The starting design is a helical minibinder of 63 residues, set against a transglycosylase SLT domain-containing protein.

Target: MSFFYAYLACATALSWLAPHDRTPERFSTCLAVGSAAYSAGADVDLVVALSFTESRFNMVAVSSAGAYGRLQVKPVFHCPGKRLKGCDLITAGLQALAKYRKKYGRWSEALCHWNSGNTCYRRSRLFARIVLKRRRALNRSHGDVDDG

Starting design: VDWDRLLREGVAYARRRVRRRGGDPRALRQIERIRRAYRRARSAGALSDRTIWRLFQRLGRYL

Backbone model:
């Protein structure tokens, strides 16, 4: 059952992509993020929603601010040696997310600071609200189907 | 990604859903065909992203 929730979350989140972006590669990327979240004891729907919002499941995404991959991790803050080389970006991202949750106590604050660092700007509060709205949509999609 | 575990759990879930809805033998046969196709692709070293995508899309019809 455990990995099955990653499948359900990813099937829903993939439907949010434009039709041309609904590819086998992005599906596999979502499953990798979701299954890693499950294995780490993290909230699978939250992490899938975050990965969609950050990269639309593009494993090679790079921002101008030096954020990389599926979770848009900045190696200078979150990778061993502050380097991209040799960094497991999914693991680093999940560990960073857990640190922000512990520091700020609520997902709205944690996600805002995840996006912006020390200061929680208005655009980063919008980012946090979008991620949490998507998490709720994923929660609802697992539904209401009684499996017994 | 533990594809073996995902496919095993997905097949078990799909079979339970079909049985609760009357146990249509055509559906159960199709789920079994998906399980066998996965095992063949794995044994052949042919679990590409496209193959995984196709198999889970077929299975999704029963989830």
């Amino acid at each position: 059952m455990s990995f099955f929730y990653a499948y359900l979350a990813c099937a829903t989140a993939l439907s949010w992509l434009a039709p041309h972006d609904r590819t086998p590669e992005r599906f596999s990327t979502c499953l990798a993020v979701g299954s890693a979240a499950y294995s780490a004891g993290a909230d699978v729907d939250l992490v899938v929603a975050l990965s969609f919002t950050e990269s639309r499941f593009n494993m090679v995404a790079v921002s101008s601010a030096g954020a990389y991959g599926r979770l848009q991790v900045k190696p200078v803050f979150h990778c061993p040696g502050k380097r991209l080389k040799g960094c497991d970006l999914i693991t680093a991202g999940l560990q960073a997310l857990a640190k922000y949750r512990k520091k700020y106590g609520r997902w709205s604050e944690a996600l805002c600071h995840w996006n912006s660092g020390n200061t929680c700007y208005r655009r980063s509060r919008l980012f946090a609200r979008i991620v949490l709205k998507r998490r709720r949509a994923l929660n609802r999609s697992h539904g209401d189907v009684d499996d017994g | 990604v533990d594809w073996d575990r995902l496919l095993r759990e997905g097949v078990a879930y799909a079979r339970r859903r079909v049985r609760r809805r009357g146990g249509d033998p055509r559906a159960l046969r199709q789920i079994e065909r998906i399980r066998r196709a996965y095992r063949r692709a794995r044994s052949a070293g042919a679990l590409s992203d496209r193959t995984i995508w196709r198999l889970f899309q077929r299975l999704g019809r029963y989830l």

The binder lies on the target mainly through its first and third helices. At the front of the chain, D2, R5, L6 and E9 gather around target F3, with E9 hydrogen bonding to the backbone of target F3 and F4. From helix 3, D49, W53 and F56 reach a surface that includes target Y7, L14, P24, F27 and S28. All structures and binding outcomes here are computed, and none is measured.

## Design 1: D49->W

The D49->W variant is a drop; it is predicted to bind the target far worse. In helix 3, binder D49 rests on target P24 and hydrogen bonds to S28, despite the nearby negative charge of E25. With tryptophan, the binder cannot be placed reliably. A large ring probably fits poorly where a short polar group sits.

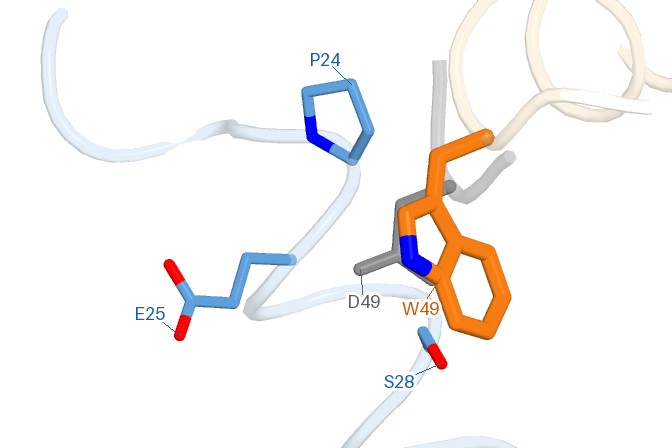
D49->W beside target P24, E25 and S28, with the old side chain gray, the new one orange and target residues blue. Here and below, any dashes link polar atoms that lie close in one sampled model; the text counts only contacts that most of the models share.

## Design 2: R50->E

It seems from the prediction that the R50->E variant binds about as strongly as the running best. Either side chain at this helix 3 position only grazes target P24, which may be why reversing the charge matters so little. R50 stays.

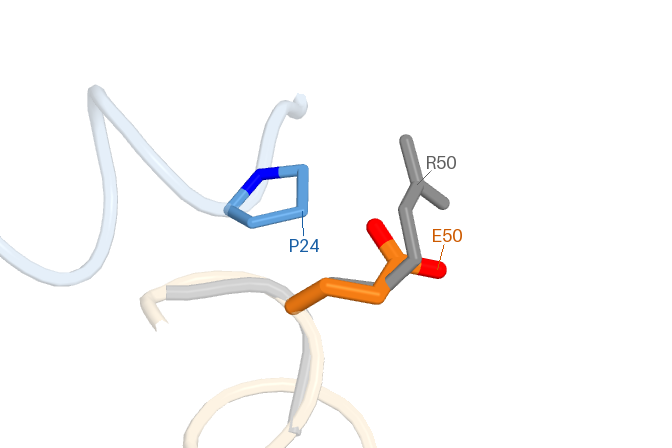
R50->E next to target P24.

## Design 3: R16->Q

Adding R16->Q to the binder should make predicted binding no different. The arginine, in helix 1, brushes target M1, and the glutamine has no lasting contact. So faint a touch appears dispensable, but the change is not kept.

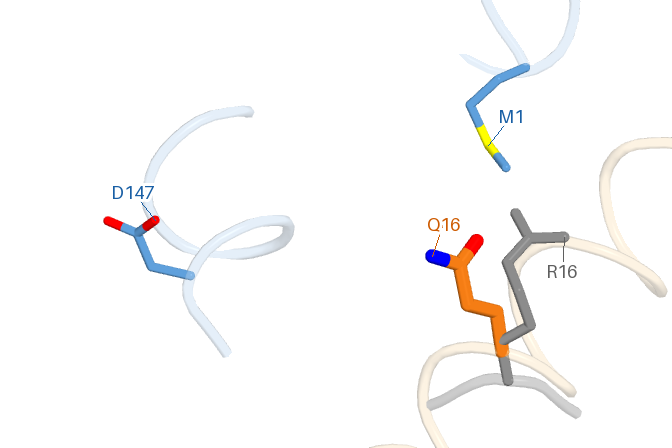
R16->Q with target M1 and D147.

## Design 4: D2->M

In comparison to the running best, the binder carrying D2->M shows a computed loss of affinity. D2 lies against target F3 from the binder's opening loop, and the methionine variant has no dependable pose. Aspartate just before a helix often stabilizes its first turn, a role methionine may be unable to fill.

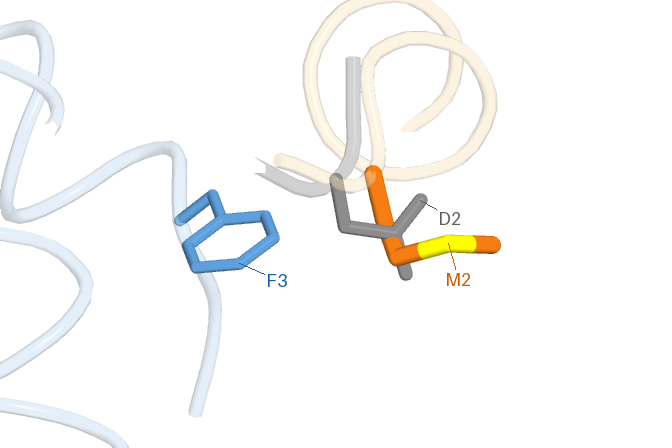
D2->M beside target F3.

## Design 5: V1->T, D2->M, D49->N

Predicted affinity after V1->T, D2->M and D49->N: reduced. Binder position 1 lets go of target A32, while M2 moves from target F3 to A32 and S35. N49 keeps the P24 contact and S28 hydrogen bond without the charge repulsion. Binder W3 and R5 gain target S28 and S39 respectively, and Y13 loses target M1. Since D2->M is unfavorable alone, the asparagine cannot be judged here.

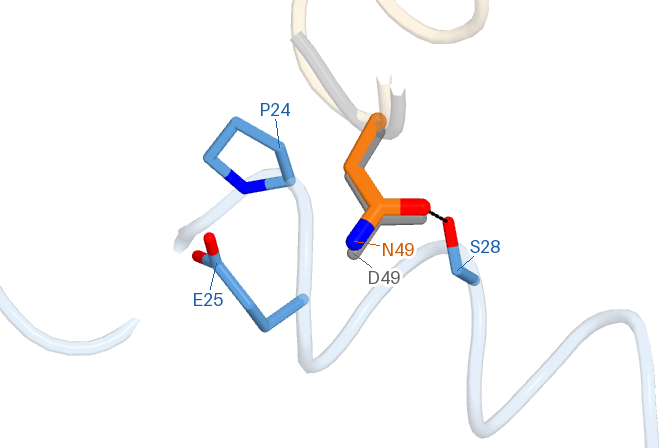
D49->N among target P24, E25 and S28.

## Design 6: W53->L

The modelled effect of W53->L on binding is negative. The tryptophan in helix 3 spreads across target L14, P24 and F27, whereas the leucine variant's placement is uncertain. Leucine is also hydrophobic, so the patch may call for a flat ring in particular.

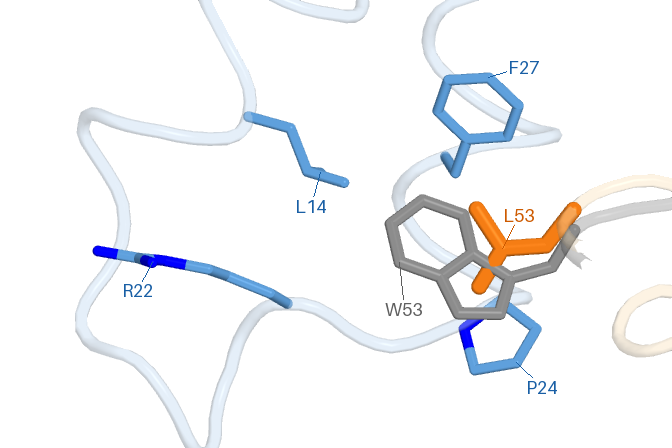
W53->L facing target L14, R22, P24 and F27.

## Design 7: R26->A, L63->V

The R26->A, L63->V variant is a keeper; it is predicted to bind better. Binder position 26, in helix 2, stays clear of the target. At the chain's end, leucine meets target F4 and Y7 while valine meets only F4, and binder Y13 loses target M1. These contacts do not explain the gain, and neither change can be credited alone. Both enter the running best.

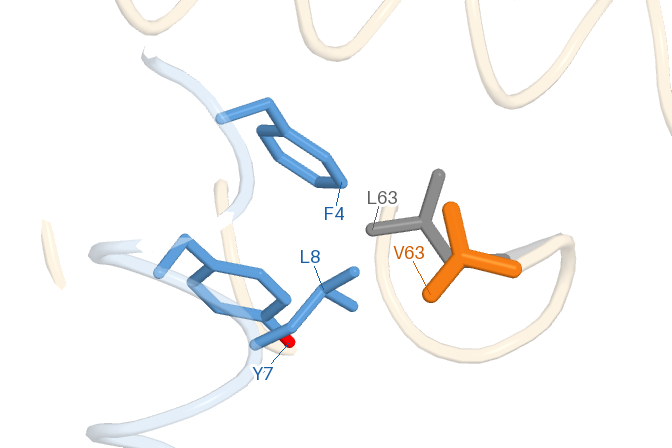
L63->V near target F4, Y7 and L8.

## Design 8: Y13->I

It seems from the model that the Y13->I variant binds less strongly than the running best. Both residues lean on target F4 from helix 1, and binder D49 now also presses against target E25. Tyrosine may offer the phenylalanine a better surface than branched isoleucine, though the contacts leave this open.

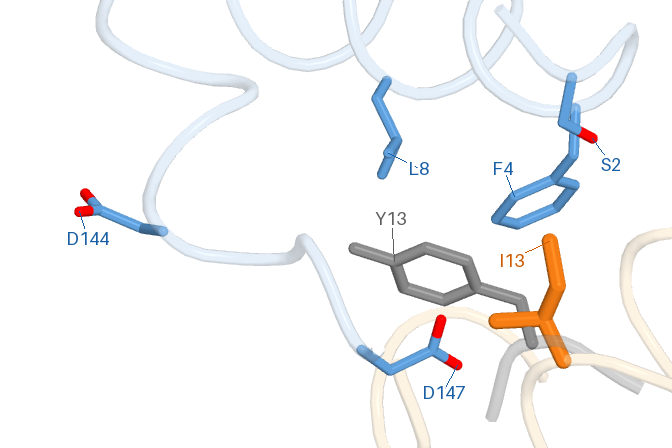
Y13->I with target F4, L8 and nearby residues.

## Design 9: G10->W, R17->K, D49->L

Adding G10->W, R17->K and D49->L should make predicted binding far weaker. In helix 1, G10 and R17 only skim target F4 and D144 respectively. The variant has no trustworthy pose. Tryptophan may crowd the space glycine leaves, and leucine cannot make D49's hydrogen bond to target S28, but the effects cannot be separated.

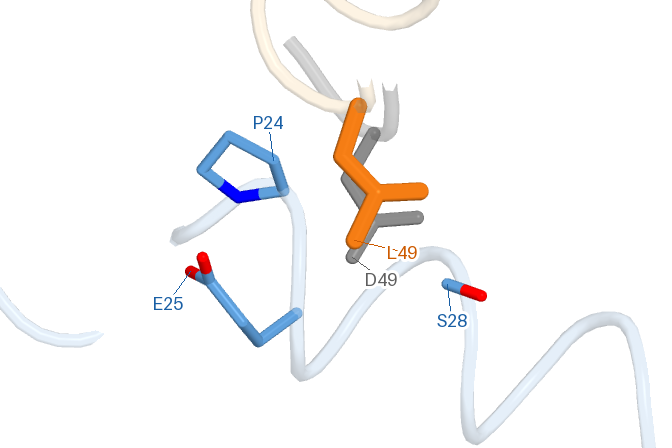
D49->L beside target P24, E25 and S28.

## Design 10: R16->Q, L59->Y

In comparison to the running best, the binder carrying R16->Q and L59->Y shows a large loss of predicted affinity. Position 16 is off the target either way. In helix 3, L59 just reaches target F4, while tyrosine sits against F4 and Y7. R16->Q is neutral in design 3, so the tyrosine is the likelier cause, perhaps through crowding despite its added contact.

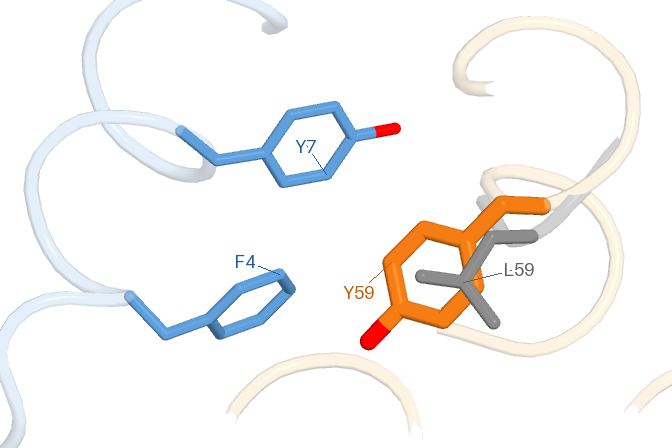
L59->Y against target F4 and Y7.

## Design 11: W3->L, D49->F, W53->Y

Computed affinity after W3->L, D49->F and W53->Y: greatly reduced. Beforehand, binder W3 lies on target L31, D49 bonds to target S28, and W53 covers target R22, P24 and F27. Afterwards, no pose is convincing. Phenylalanine at 49 echoes the bulky ring of design 1, but shrinking both tryptophans could also contribute.

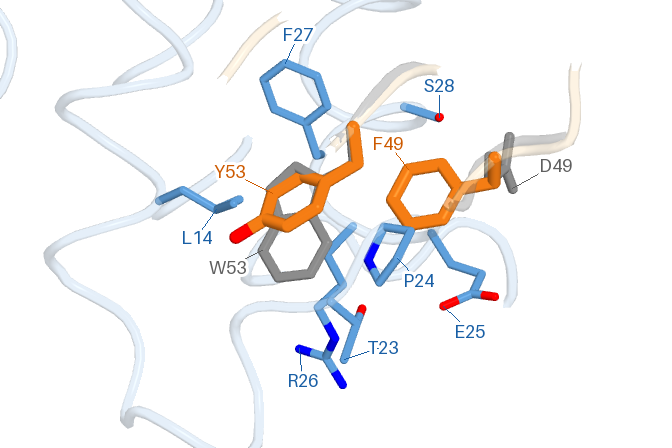
W53->Y and D49->F, laid onto the earlier design's pose, with target L14 and T23 through S28.

## Design 12: L7->M, Q30->E, I52->L

The predicted effect of L7->M, Q30->E and I52->L on binding is positive. Binder positions 7 and 30 hold no contact with the target before or after. In helix 3, L52 touches target F27 more lightly than isoleucine does, while binder W3 gains that ring. A small repacking around F27 may help, though no single change is isolated. All three join the running best.

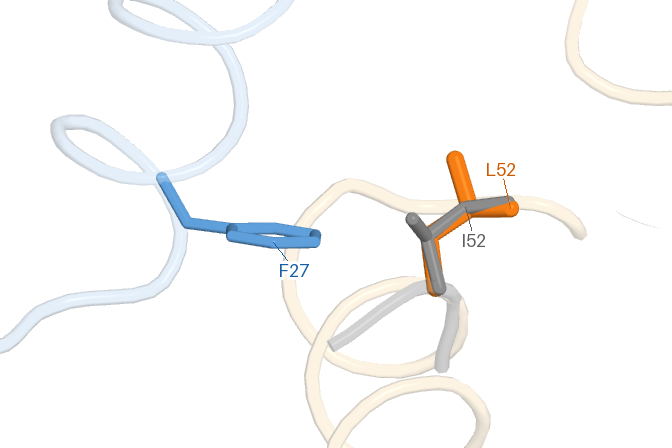
I52->L beside target F27.

## Design 13: R5->I, R17->Q, W53->L

The R5->I, R17->Q, W53->L variant is a drop; its modelled binding is far worse. In the running best, R5 lies along target F3 and hydrogen bonds to Y38, R17 is free, and W53 spans target R22, T23, P24 and F27. The variant cannot be positioned with confidence. W53->L is already unfavorable alone, and isoleucine's inability to bond to Y38 may add to the cost.

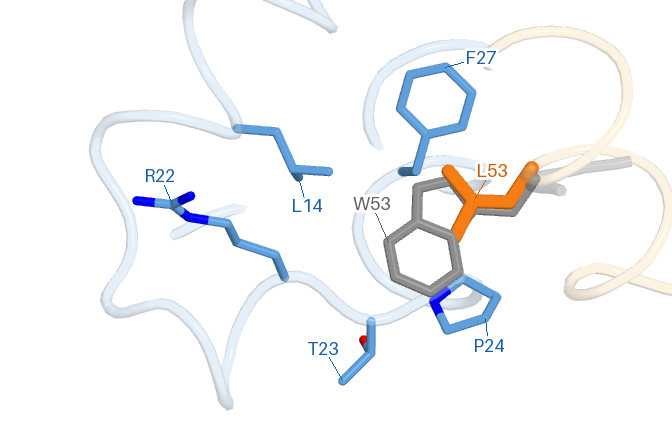
W53->L with target L14, R22, T23, P24 and F27.

## Design 14: R50->E

It seems that R50->E again gives predicted binding about as strong as the running best. This time the glutamate settles against target P24, which the arginine only brushes. The closer contact brings no evident benefit, and R50 remains.

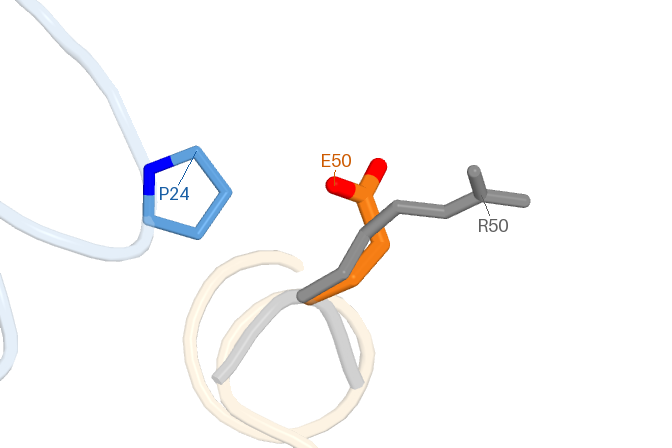
R50->E alongside target P24.

## Design 15: L6->Q, D49->F, F56->A

Adding L6->Q, D49->F and F56->A should make modelled binding much weaker. Binder L6 nestles among target F3, F4 and L31, and binder F56 lies against target Y7 and F27. With a polar group at 6, no ring at 56 and a bulky one at 49, the pose becomes unreliable. Any of these could plausibly disrupt the interface.

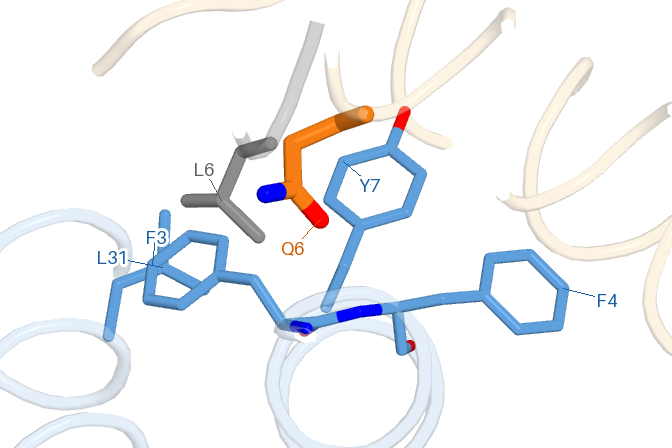
L6->Q amid target F3, F4, Y7 and L31.

## Design 16: S43->A, T51->V, W53->H

In comparison to the running best, the binder carrying S43->A, T51->V and W53->H shows no change in predicted affinity. Positions 43 and 51 remain out of contact. H53 gives up target R22 and T23 but keeps P24 and F27. A smaller flat ring may therefore suffice where leucine does not, unless the other changes mask a loss. None is carried forward.

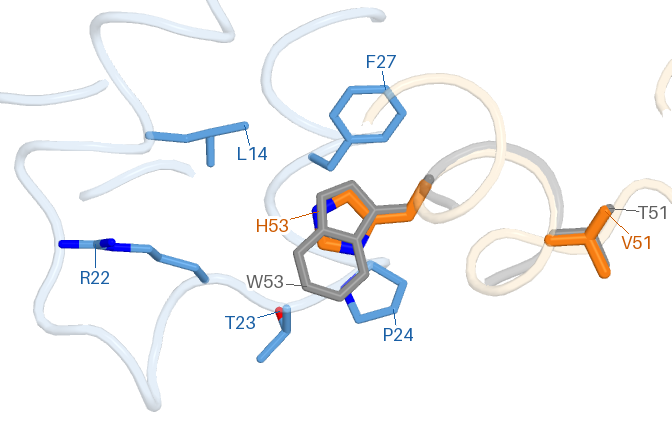
W53->H and T51->V with target L14, R22, T23, P24 and F27.

## Design 17: E9->D, R17->Y

Predicted affinity after E9->D and R17->Y: reduced. From helix 1, E9 hydrogen bonds to target S2 and the backbone of F3 and F4, which aspartate only skims. Position 17 stays off the target. Binder R5 loses its bond to target Y38, although Y13 gains target L8, and F56 and L59 gain target F4. Aspartate, one carbon shorter, probably lacks the reach, though it is not tried alone.

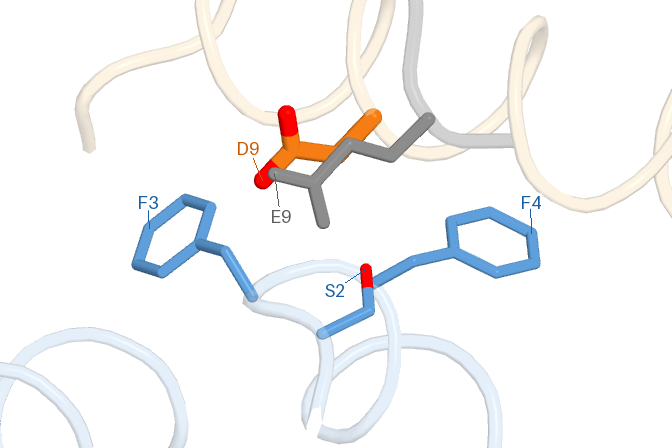
E9->D near target S2, F3 and F4.

## Design 18: L6->M

The computed effect of L6->M on binding is positive. The methionine keeps target F3 and F4 and releases L31. Binder Y13 gains target L8, while F56 and L59 close on target F4. A flexible, unbranched chain may fit better against the phenylalanines. The same added contacts appear in design 17, so they cannot be the whole explanation. M6 enters the running best.

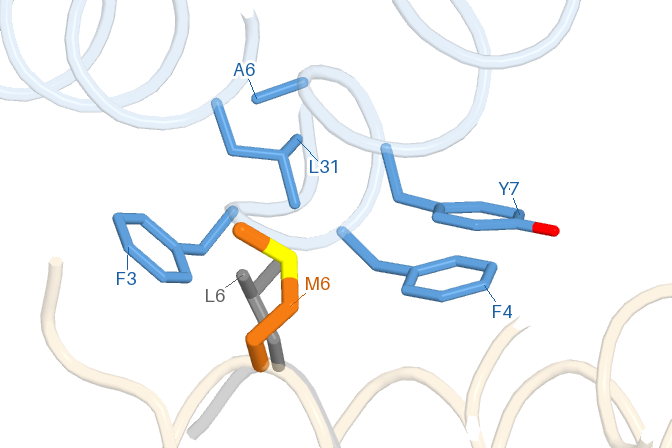
L6->M with target F3, F4, A6, Y7 and L31.

## Design 19: F56->W

The F56->W variant is a drop; it is predicted to bind far worse. Tryptophan still meets target F4, Y7 and F27, but the backbone hydrogen bond to Y7 disappears. Binder W3, Y13 and L59 also lose target F27, L8 and F4 respectively. The larger ring appears to wedge the surfaces apart.

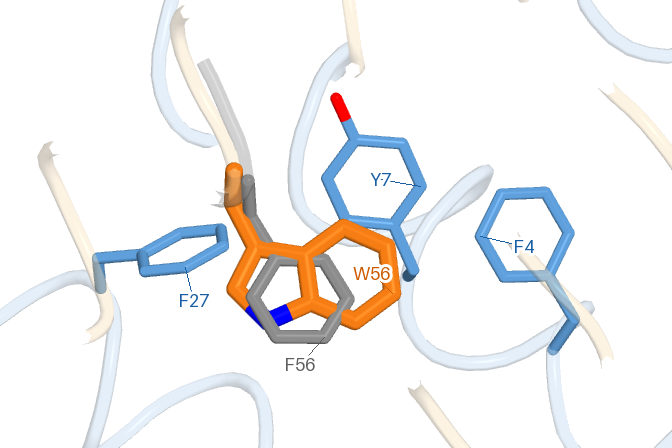
F56->W among target F4, Y7 and F27.

## The best design and what the target wants

Design 18 is the best overall, with a confidently modelled interface and predicted binding far better than the start. It carries L6->M, L7->M, R26->A, Q30->E, I52->L and L63->V.

Its sequence: VDWDRMMREGVAYARRRVRRRGGDPAALREIERIRRAYRRARSAGALSDRTLWRLFQRLGRYV

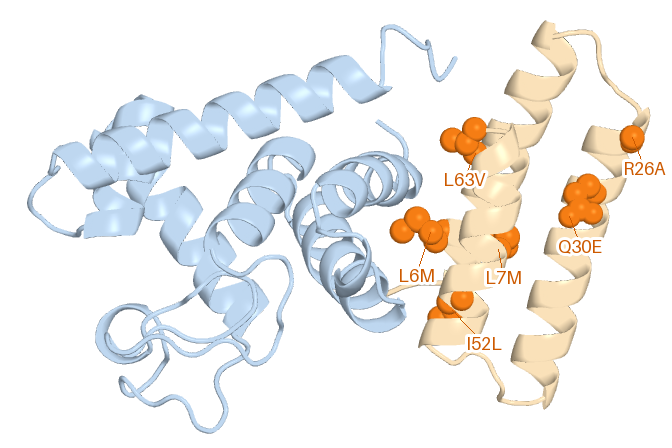
The whole final complex, with the target pale blue, the binder pale orange and side chains that differ from the start as orange spheres.

The predictions favor a close hydrophobic fit around target F3, F4, Y7 and F27. On the binder, that means methionine over leucine at 6, tyrosine over isoleucine at 13, and phenylalanine at 56. Position 53 appears to want a flat ring over target P24 and F27, with tryptophan the best supported and histidine a possibility. W3, L59 and V63 complete the surface, though none is tested alone.

Polar residues border this patch. The predictions favor aspartate over methionine at binder position 2 and, with less direct evidence, a glutamate at 9 that reaches the target backbone and an arginine at 5 for target Y38. At 49 they favor a short hydrogen bonding partner for target S28, even with E25 nearby. Positions 16 and 50 tolerate the changes tried.

The modelled outcomes argue against large or greasy residues at 49, leucine at 53, tryptophan at 56 and probably tyrosine at 59. On this target, they reward side chains that fit the available space, and extra bulk or contact is no assurance of a gain.